# Editing an antibody Fv against DinB

The target is damage-inducible protein DinB from Bacteroidota: MKPFFQDIFKYHHHFNQQLADLFIAEKKRISARTIPLFSHIVNAHQIWNSRILDLTPFGVHQIHTLDNCKEIDRTNLADTLHVLADFALDTPISYKNSKGDAFVNSVQEILFHVANHSTHHKGQLISDLRQQGIEPPVTDYIFYKR

The starting Fv, numbered sequentially along each chain: VH: QVQLQESGPGLVKPSETLSLTCTVSGFSLSDPRAHWVRQAPGKGLEWLGVIRLRGNIKYNTPFTSRLTISVDTSKNQFSLKLSSVTAADTAVYYCAREYNRTFAHWGQGTLVTVSS VL: EIVLTQSPDFQSVTPKEKVTITCRASQSVFALLHWYQQKPDQSPKLLIKHASTLQSGIPSRFSGSGSGTDFTLTINSLEAEDAATYYCQQSFDGIVTFGQGTKLEIK

Predicted complex (target, then binder):
């Protein structure tokens, strides 16, 4: 399971970097929600890593420049690979939501949620690119593995 | 193999600063997950605080004004400083490494006595 | 702050007996409750992690149960070497607290 997660997060990192470069190159043509939505992808990943590693989280809706998103994405991958090296996948992680409500989830549940959440929102970014007439990257995981 | 060893002076005068060092092997202090715990004579275990990845620190609330935890990765050491000590700070001081939210690895402990 | 209250504080026990020690948390810690043994002049030793998982190298006569607020450490068929002080510890929310301890002595 750990090597599979390593591969999944390297896949997401690869396309986050490509999407960021495309958004920078097409900055005049991307939709108004592109930067907020891409920021949300990297924020969620950072927040969940921070809950596992007991670091200071970003805000869910915090806005970053596209260049900063690239750096955050690089750090997010490094932190997730660190989690995979140093935590058992069944380790329970406690955290609180913004209302102070308490929850517990395993490392495995959290990492799957991050990967699944990223896929969901990348689909939205791909759809937005097509609506603006911008050719999106082919993000199919199986083509990445060829 | 994870190992931890506390060191420092066994006697500290009241109002001075208690300084201890924990020397480690078998893991990297770039992510220390390193805790200090103490035990006053005949008393229970008392958690003092932790230093984690990128210097992220939590202290037990009563100690926040007096306690400093730090790490020196080049020396494989992490440290405790407790200022303005009194007789109530007399204890055996342990360092411990967190793995999977538990403490499987402890130092042997060092007694620090606060006395004039 | 999460307070852990152990019971009993002290127990005088006979070898081969079944011993139970309880730990009650002031609020739910889910399964993030761990048990340690400490012998005189020694460091604490992890026995049970995450309420019920036996630590590697610990004899099977030790077991843990519970979740939420109520937890139990059981020693099934006590041995003389089990004379020690036992602590529960919670790790919820990245803050650590210990119970006050339960001392077991051999009669």
């Amino acid at each position: 399971m750990k090597p599979f997660f390593q591969d999944i997060f390297k896949y997401h990192h690869h396309f986050n970097q490509q999407l960021a470069d495309l958004f920078i190159a097409e900055k005049k043509r991307i939709s108004a929600r592109t930067i907020p939505l891409f920021s949300h992808i990297v924020n969620a990943h950072q927040i969940w890593n921070s809950r596992i590693l007991d670091l200071t989280p970003f805000g869910v809706h915090q806005i970053h420049t596209l260049d900063n998103c690239k750096e955050i994405d690089r750090t997010n991958l490094a932190d997730t690979l660190h989690v995979l090296a140093d935590f058992a996948l069944d380790t329970p992680i406690s955290y609180k939501n913004s209302k102070g409500d308490a929850f517990v989830n395993s490392v495995q549940e959290i990492l799957f949620h991050v990967a699944n959440h990223s896929t969901h929102h990348k689909g939205q970014l791909i759809s937005d690119l097509r609506q603006q007439g911008i050719e999106p990257p082919v993000t199919d995981y199986i083509f990445y593995k060829r | 193999q994870v190992q931890l060893q506390e060191s420092g002076p066994g006697l500290v005068k009241p109002s001075e600063t208690l300084s201890l060092t924990c020397t480690v092997s078998g893991f990297s202090l770039s992510d220390p997950r390193a805790h200090w715990v103490r035990q006053a004579p005949g008393k229970g275990l008392e958690w003092l605080g932790v230093i984690r990845l990128r210097g992220n620190i939590k202290y037990n609330t009563p100690f926040t004004s007096r306690l400093t935890i730090s790490v020196d990765t080049s020396k494989n050491q992490f440290s405790l400083k407790l200022s303005s000590v009194t007789a109530a700070d007399t204890a055996v001081y342990y360092c411990a490494r967190e793995y999977n939210r538990t403490f499987a690895h402890w130092g042997q402990g060092t007694l620090v006595t606060v006395s004039s | 702050e999460i307070v852990l209250t152990q019971s009993p504080d002290f127990q005088s026990v006979t070898p081969k007996e079944k011993v139970t020690i309880t730990c009650r948390a002031s609020q739910s810690v889910f399964a993030l409750l761990h048990w340690y043994q400490q012998k005189p002049d020694q460091s604490p030793k992890l026995l049970i992690k995450h309420a019920s998982t036996l630590q590697s190298g610990i004899p099977s006569r030790f077991s843990g149960s519970g979740s939420g607020t109520d937890f139990t450490l059981t020693i099934n068929s006590l041995e003389a070497e089990d004379a020690a002080t036992y602590y529960c510890q919670q790790s919820f929310d990245g803050i650590v607290t210990f119970g006050q301890g339960t001392k077991l002595e051999i009669k």

Nothing here is measured in a lab: the structures are computer predictions, and every outcome is judged from them.

## Light-chain Phe92→Tyr

Problem: What does adding a hydroxyl to this CDR-L3 ring do?

Solution: Predicted binding is reduced. Neither version settles reliably on the target, so contacts cannot explain why. The starting design remains the current lead.

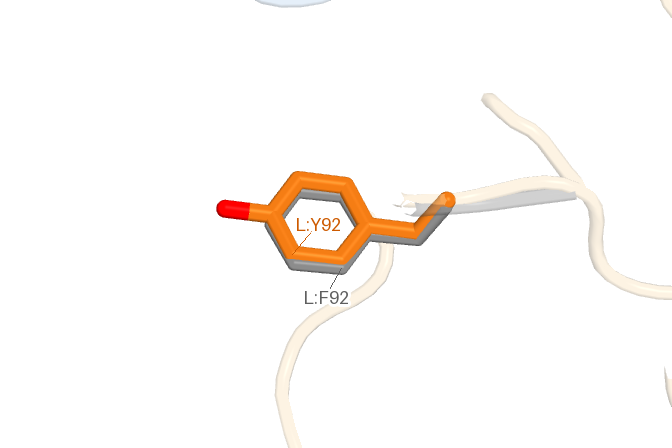
Light-chain Phe92→Tyr is overlaid, old side chain gray and new orange, with no target residue (blue elsewhere) near enough to draw. In every panel, a dashed line is a polar contact in that particular model; only those that persist from model to model count as bonds in the text.

## Heavy-chain Arg101→Ser

Problem: How does a small polar residue compare with a long cation in CDR-H3?

Solution: It brings a large predicted gain and becomes the current lead. The previously uncertain placement is now defined, with Ser101 hydrogen-bonding to the backbone of target Pro92. Arginine's broad guanidinium group may fit poorly here.

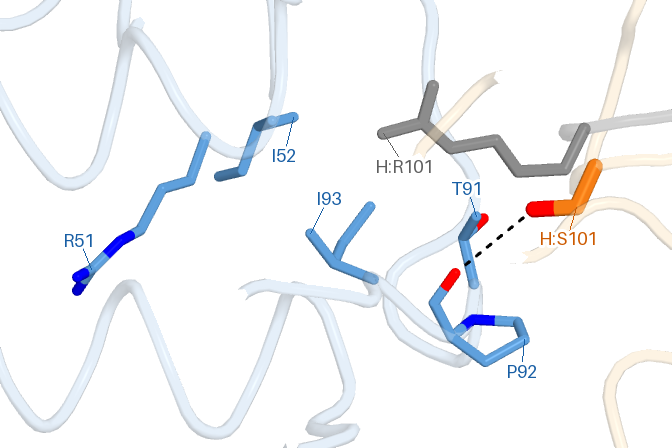
Heavy-chain Arg101→Ser is shown with target Thr91, Pro92 and Ile93.

## Heavy-chain Asp31→Gly, Arg33→Ser and Arg54→Tyr

Problem: What happens when CDR-H1 and CDR-H2 shed three charges?

Solution: Predicted binding is greatly reduced. In the current lead, Asp31 hydrogen-bonds to target His82, Arg33 forms a salt bridge with target Asp86, and Arg54 forms another with target Asp79. The edited design has no dependable placement, and no single edit can be blamed.

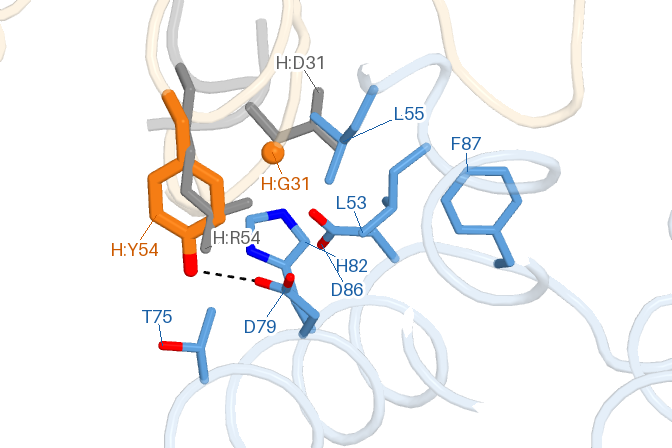
Heavy-chain Arg54→Tyr and Asp31→Gly appear with target Leu55, Asp79, His82 and Asp86.

## Light-chain Leu32→Ala

Problem: What follows from trimming this CDR-L1 side chain to a methyl?

Solution: A large predicted loss follows. Leu32 rests against target Pro92, whereas with alanine the docking becomes uncertain. Leucine's reach probably matters for covering the nonpolar proline ring.

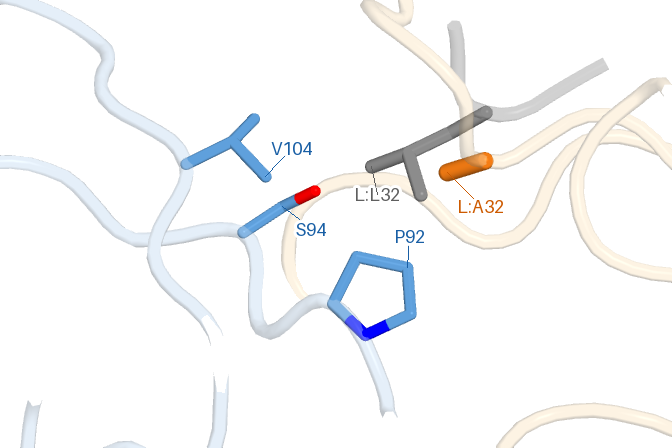
Light-chain Leu32→Ala is shown with target Pro92, Ser94 and Val104.

## Heavy-chain Leu53→Val, Asn56→Gly and Asn100→Trp

Problem: How do two smaller CDR-H2 residues and a larger CDR-H3 residue fare together?

Solution: Predicted binding is sharply reduced. Beforehand, heavy-chain Leu53 touches target Leu53 and Leu55, Asn56 hydrogen-bonds to the target's Asp54 backbone, and Asn100 to target Thr91. Afterward, no clear arrangement emerges. Lost contacts or crowding by tryptophan could be responsible.

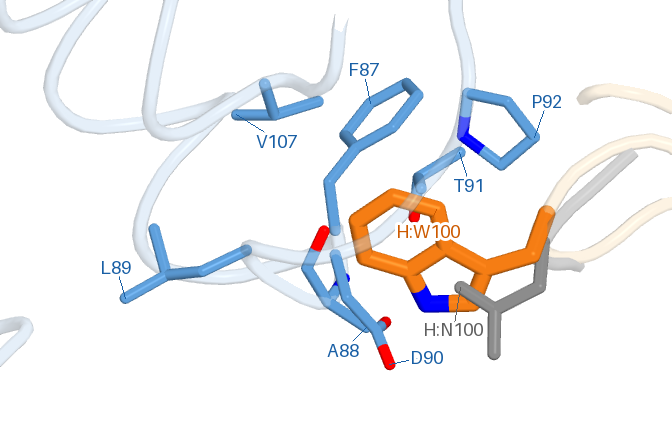
Heavy-chain Asn100→Trp is overlaid on the earlier pose near target Asp90, Thr91 and Pro92.

## Light-chain Phe30→Val

Problem: Does this CDR-L1 site prefer an aromatic ring or a compact branch?

Solution: Valine improves predicted binding and joins the current lead. Phe30 lies against target Ala102, Phe103 and Val104; Val30 keeps the alanine and valine contacts. Meanwhile, light-chain Leu32 reaches target Val104 and heavy-chain Ser101 settles against target Pro92, suggesting that less bulk lets nearby residues approach.

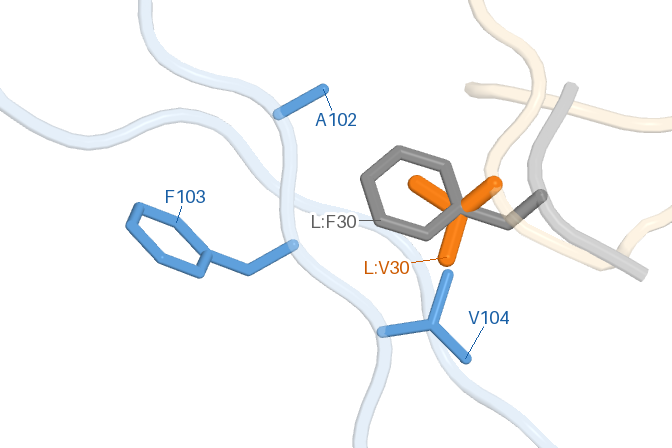
Light-chain Phe30→Val appears with target Ala102, Phe103 and Val104.

## Heavy-chain Asp31→Ser

Problem: This CDR-H1 acid sits near another, target Asp86. What does a neutral replacement do?

Solution: It causes a large predicted loss. Ser31 still touches target His82 but shifts its hydrogen bond from that residue to target Asp86. Heavy-chain Arg33 loses its salt bridge to Asp86, and heavy-chain Ser101 its packing against target Pro92. These costs apparently outweigh any relief of repulsion.

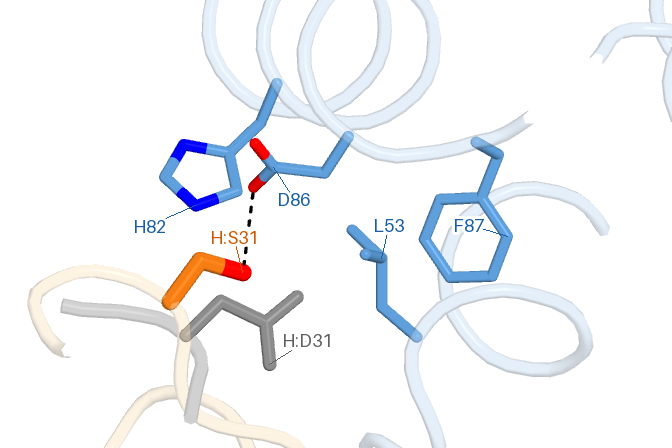
Heavy-chain Asp31→Ser is shown with target His82, Asp86 and Phe87.

## Heavy-chain Asp31→His, Arg54→Tyr and Ser101→His

Problem: What if each heavy-chain CDR receives an aromatic ring?

Solution: Predicted binding is much reduced. The replaced residues make polar contacts with target His82, Asp79 and Pro92, respectively. The new complex is too uncertain to interpret, so the three effects cannot be separated.

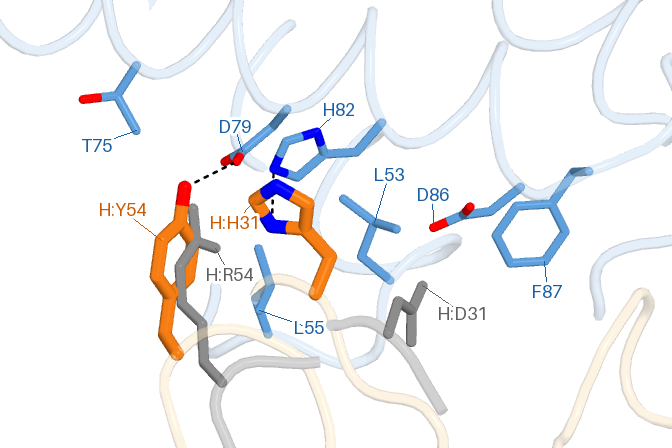
Heavy-chain Arg54→Tyr and Asp31→His appear with target Leu55, Asp79, His82 and Asp86.

## Light-chain Ala31→Ile

Problem: How does a larger hydrophobic residue fare at this CDR-L1 position?

Solution: It yields a predicted gain and enters the current lead. Ala31 has no consistent target partner, while Ile31 reaches target Val104, plausibly burying more nonpolar surface.

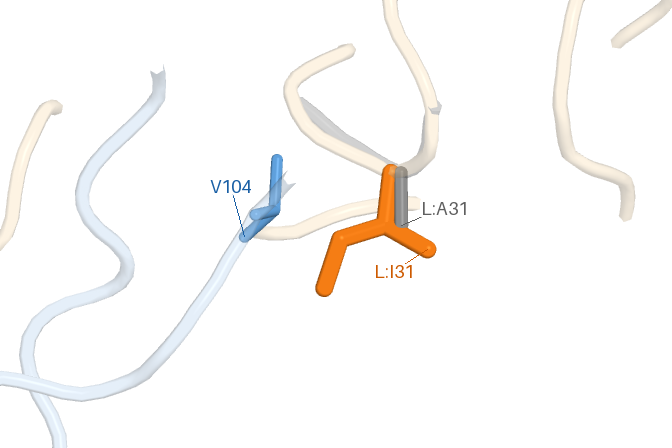
Light-chain Ala31→Ile is shown with target Val104.

## Heavy-chain Arg54→Tyr and Ser101→Lys, light-chain Val96→Tyr

Problem: What comes of editing CDR-H2, CDR-H3 and CDR-L3 together?

Solution: Predicted binding is improved, and the current lead takes all three edits. Tyr54 retains contact with target Leu55 and replaces the salt bridge to target Asp79 with a hydrogen bond. Lys101 still leans on target Pro92 but lacks serine's hydrogen bond. Light-chain position 96 makes no lasting contact either way, and a backbone hydrogen bond to target Ser94 passes from light-chain Asp93 to Phe92. No edit earns sole credit, but Tyr54, present in two earlier losses, is evidently tolerated here.

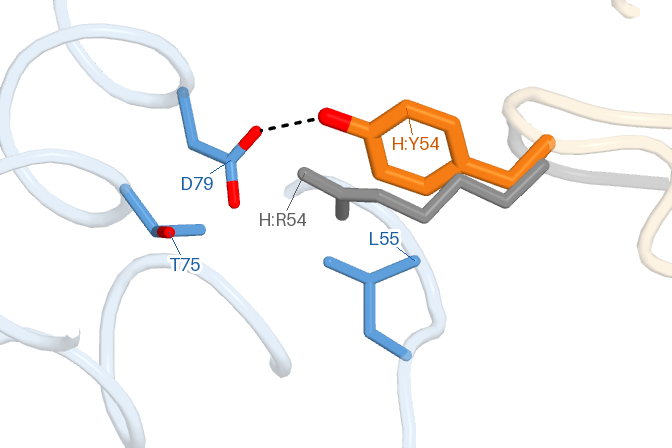
Heavy-chain Arg54→Tyr appears with target Leu55, Thr75 and Asp79.

## Heavy-chain Tyr54→Trp

Problem: What does a bigger ring do at this CDR-H2 site?

Solution: The predicted loss is large. Tyrosine engages target Leu55 and Asp79, but tryptophan only grazes them, and heavy-chain Arg33 loses its salt bridge to target Asp86. The indole probably cannot position a hydrogen-bond donor as tyrosine or arginine can.

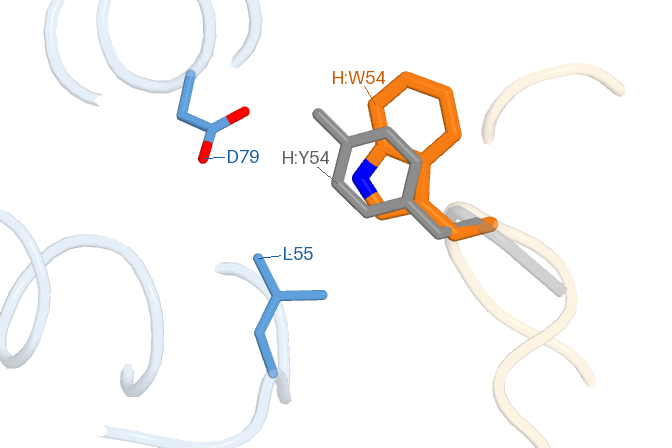
Heavy-chain Tyr54→Trp is shown with target Leu55 and Asp79.

## Heavy-chain Asp31→Gly, Arg33→Ser and Tyr99→Glu

Problem: How do shorter CDR-H1 side chains combine with an acid in CDR-H3?

Solution: They reduce predicted binding. Gly31 merely brushes target His82, without aspartate's hydrogen bond, and Ser33 lacks arginine's hold on target Asp86 and Phe87. Position 99 goes from marginal contact to none that persists. CDR-H1 seems the likelier cause, though this design does not isolate it.

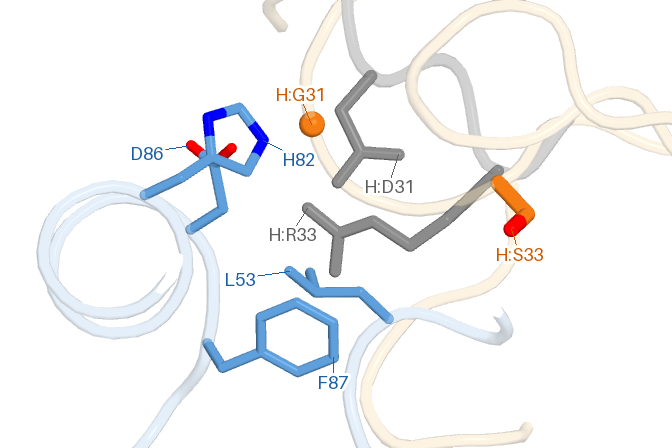
Heavy-chain Asp31→Gly and Arg33→Ser appear with target His82, Asp86 and Phe87.

## Heavy-chain Asp31→Gly, Pro32→Ala and Arg33→Val

Problem: What if this CDR-H1 stretch becomes small and nonpolar?

Solution: The result is a predicted loss. The loop's bonds to target His82 and Asp86 disappear, while heavy-chain Arg52 and Leu53 release target Asp54 and Leu53, respectively. A new hydrogen bond from heavy-chain Asn100 to target Asp90 apparently cannot compensate.

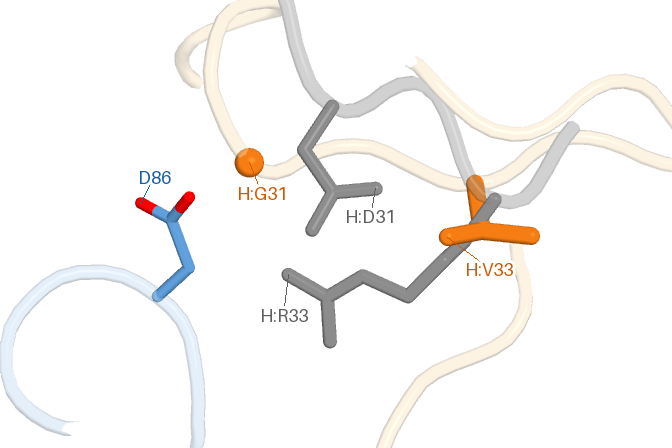
Heavy-chain Asp31→Gly and Arg33→Val are overlaid on the new pose with target Asp86.

## Heavy-chain Ile57→Thr

Problem: What does a more polar residue do here in CDR-H2?

Solution: Predicted binding is essentially unchanged, and the current lead keeps isoleucine. Neither residue consistently meets the target, which may explain the tolerance.

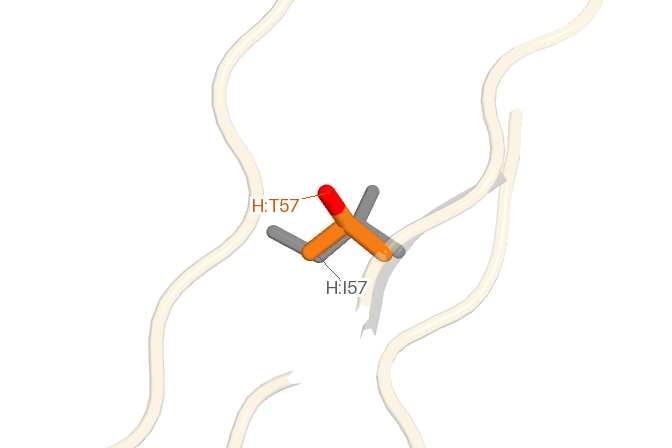
Heavy-chain Ile57→Thr is shown with no target residue near enough to draw.

## Heavy-chain Asp31→Gly

Problem: How does this CDR-H1 edit behave alone?

Solution: Predicted binding is reduced. Glycine gives up the contacts with target His82, heavy-chain Arg33 switches from target Asp86 to Asp54, and heavy-chain Lys101 leaves target Pro92. As with serine, the changes suggest that Asp31 helps align other contacts.

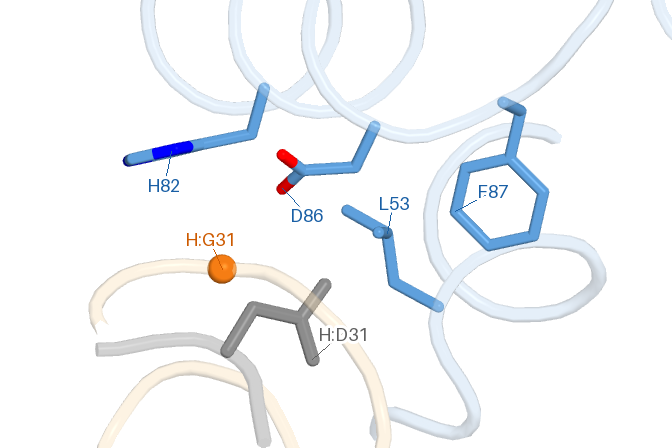
Heavy-chain Asp31→Gly appears with target His82, Asp86 and Phe87.

## Heavy-chain Pro32→Ala

Problem: What happens when only the CDR-H1 proline is replaced?

Solution: There is a large predicted loss. Neither residue steadily touches the target, yet heavy-chain Asp31 stops packing against target His82 and heavy-chain Arg33 loses its bonds to target Asp86. Proline's rigidity probably orients both neighbors. The triple edit containing Ala32 costs less, so these effects do not simply add.

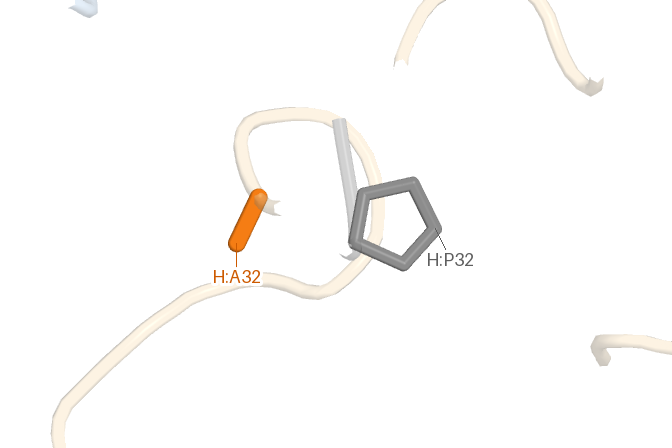
Heavy-chain Pro32→Ala is overlaid on the new pose, with no target residue near enough to draw.

## Heavy-chain Leu53→Ile

Problem: What does moving the branch point of this CDR-H2 side chain do?

Solution: Predicted binding stays about level, so the current lead retains leucine. Isoleucine keeps the contact with target His82 but drops that with target Leu53, which therefore seems dispensable here.

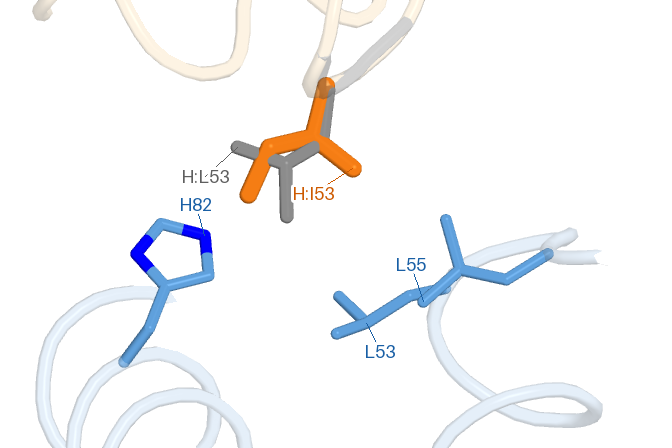
Heavy-chain Leu53→Ile is shown with target Leu53, Leu55 and His82.

## What DinB wants from a binder

The best design overall, a large predicted gain over the start, is: VH: QVQLQESGPGLVKPSETLSLTCTVSGFSLSDPRAHWVRQAPGKGLEWLGVIRLYGNIKYNTPFTSRLTISVDTSKNQFSLKLSSVTAADTAVYYCAREYNKTFAHWGQGTLVTVSS VL: EIVLTQSPDFQSVTPKEKVTITCRASQSVVILLHWYQQKPDQSPKLLIKHASTLQSGIPSRFSGSGSGTDFTLTINSLEAEDAATYYCQQSFDGIYTFGQGTKLEIK

It carries heavy-chain Arg54→Tyr and Arg101→Lys (by way of serine), plus light-chain Phe30→Val, Ala31→Ile and Val96→Tyr, and its interface is modelled with confidence.

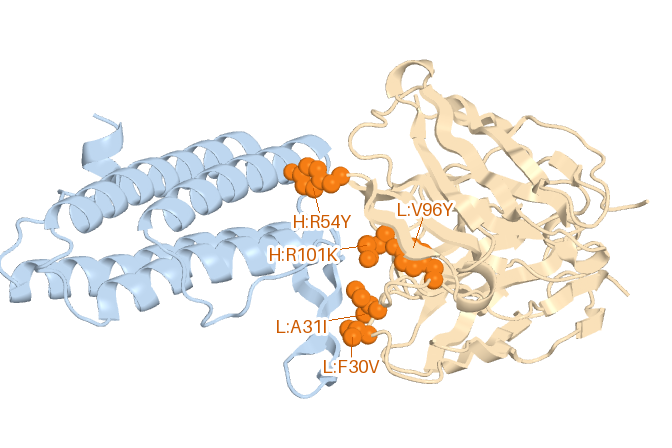
The whole complex shows the target in pale blue, the binder in pale orange and side chains changed from the start as orange spheres.

On the heavy chain, the predictions favor an intact Asp31, Pro32 and Arg33: an acid for target His82, a rigid link, and a cation for target Asp86. Position 54 suits tyrosine or arginine, which can lie against target Leu55 while offering a polar group to target Asp79. Position 53 accepts leucine or isoleucine, and position 101 serine or, with its accompanying edits, lysine. Heavy-chain Arg52, Asn56 and Lys58 engage target Asp54, and heavy-chain Asn100 meets target Thr91, though none is tested alone.

On the light chain, the predictions favor aliphatic Val30, Ile31 and Leu32, which in the final complex cover target Pro92 and Ala102 through Val104, together with Phe92 against target Ser94 and Lys96.

The predictions disfavor shrinking light-chain Leu32 to alanine, and placing tryptophan at heavy-chain 54 or arginine at heavy-chain 101. Above all, they discourage disturbing CDR-H1: every design that gives up the salt bridge between heavy-chain Arg33 and target Asp86 shows a predicted loss.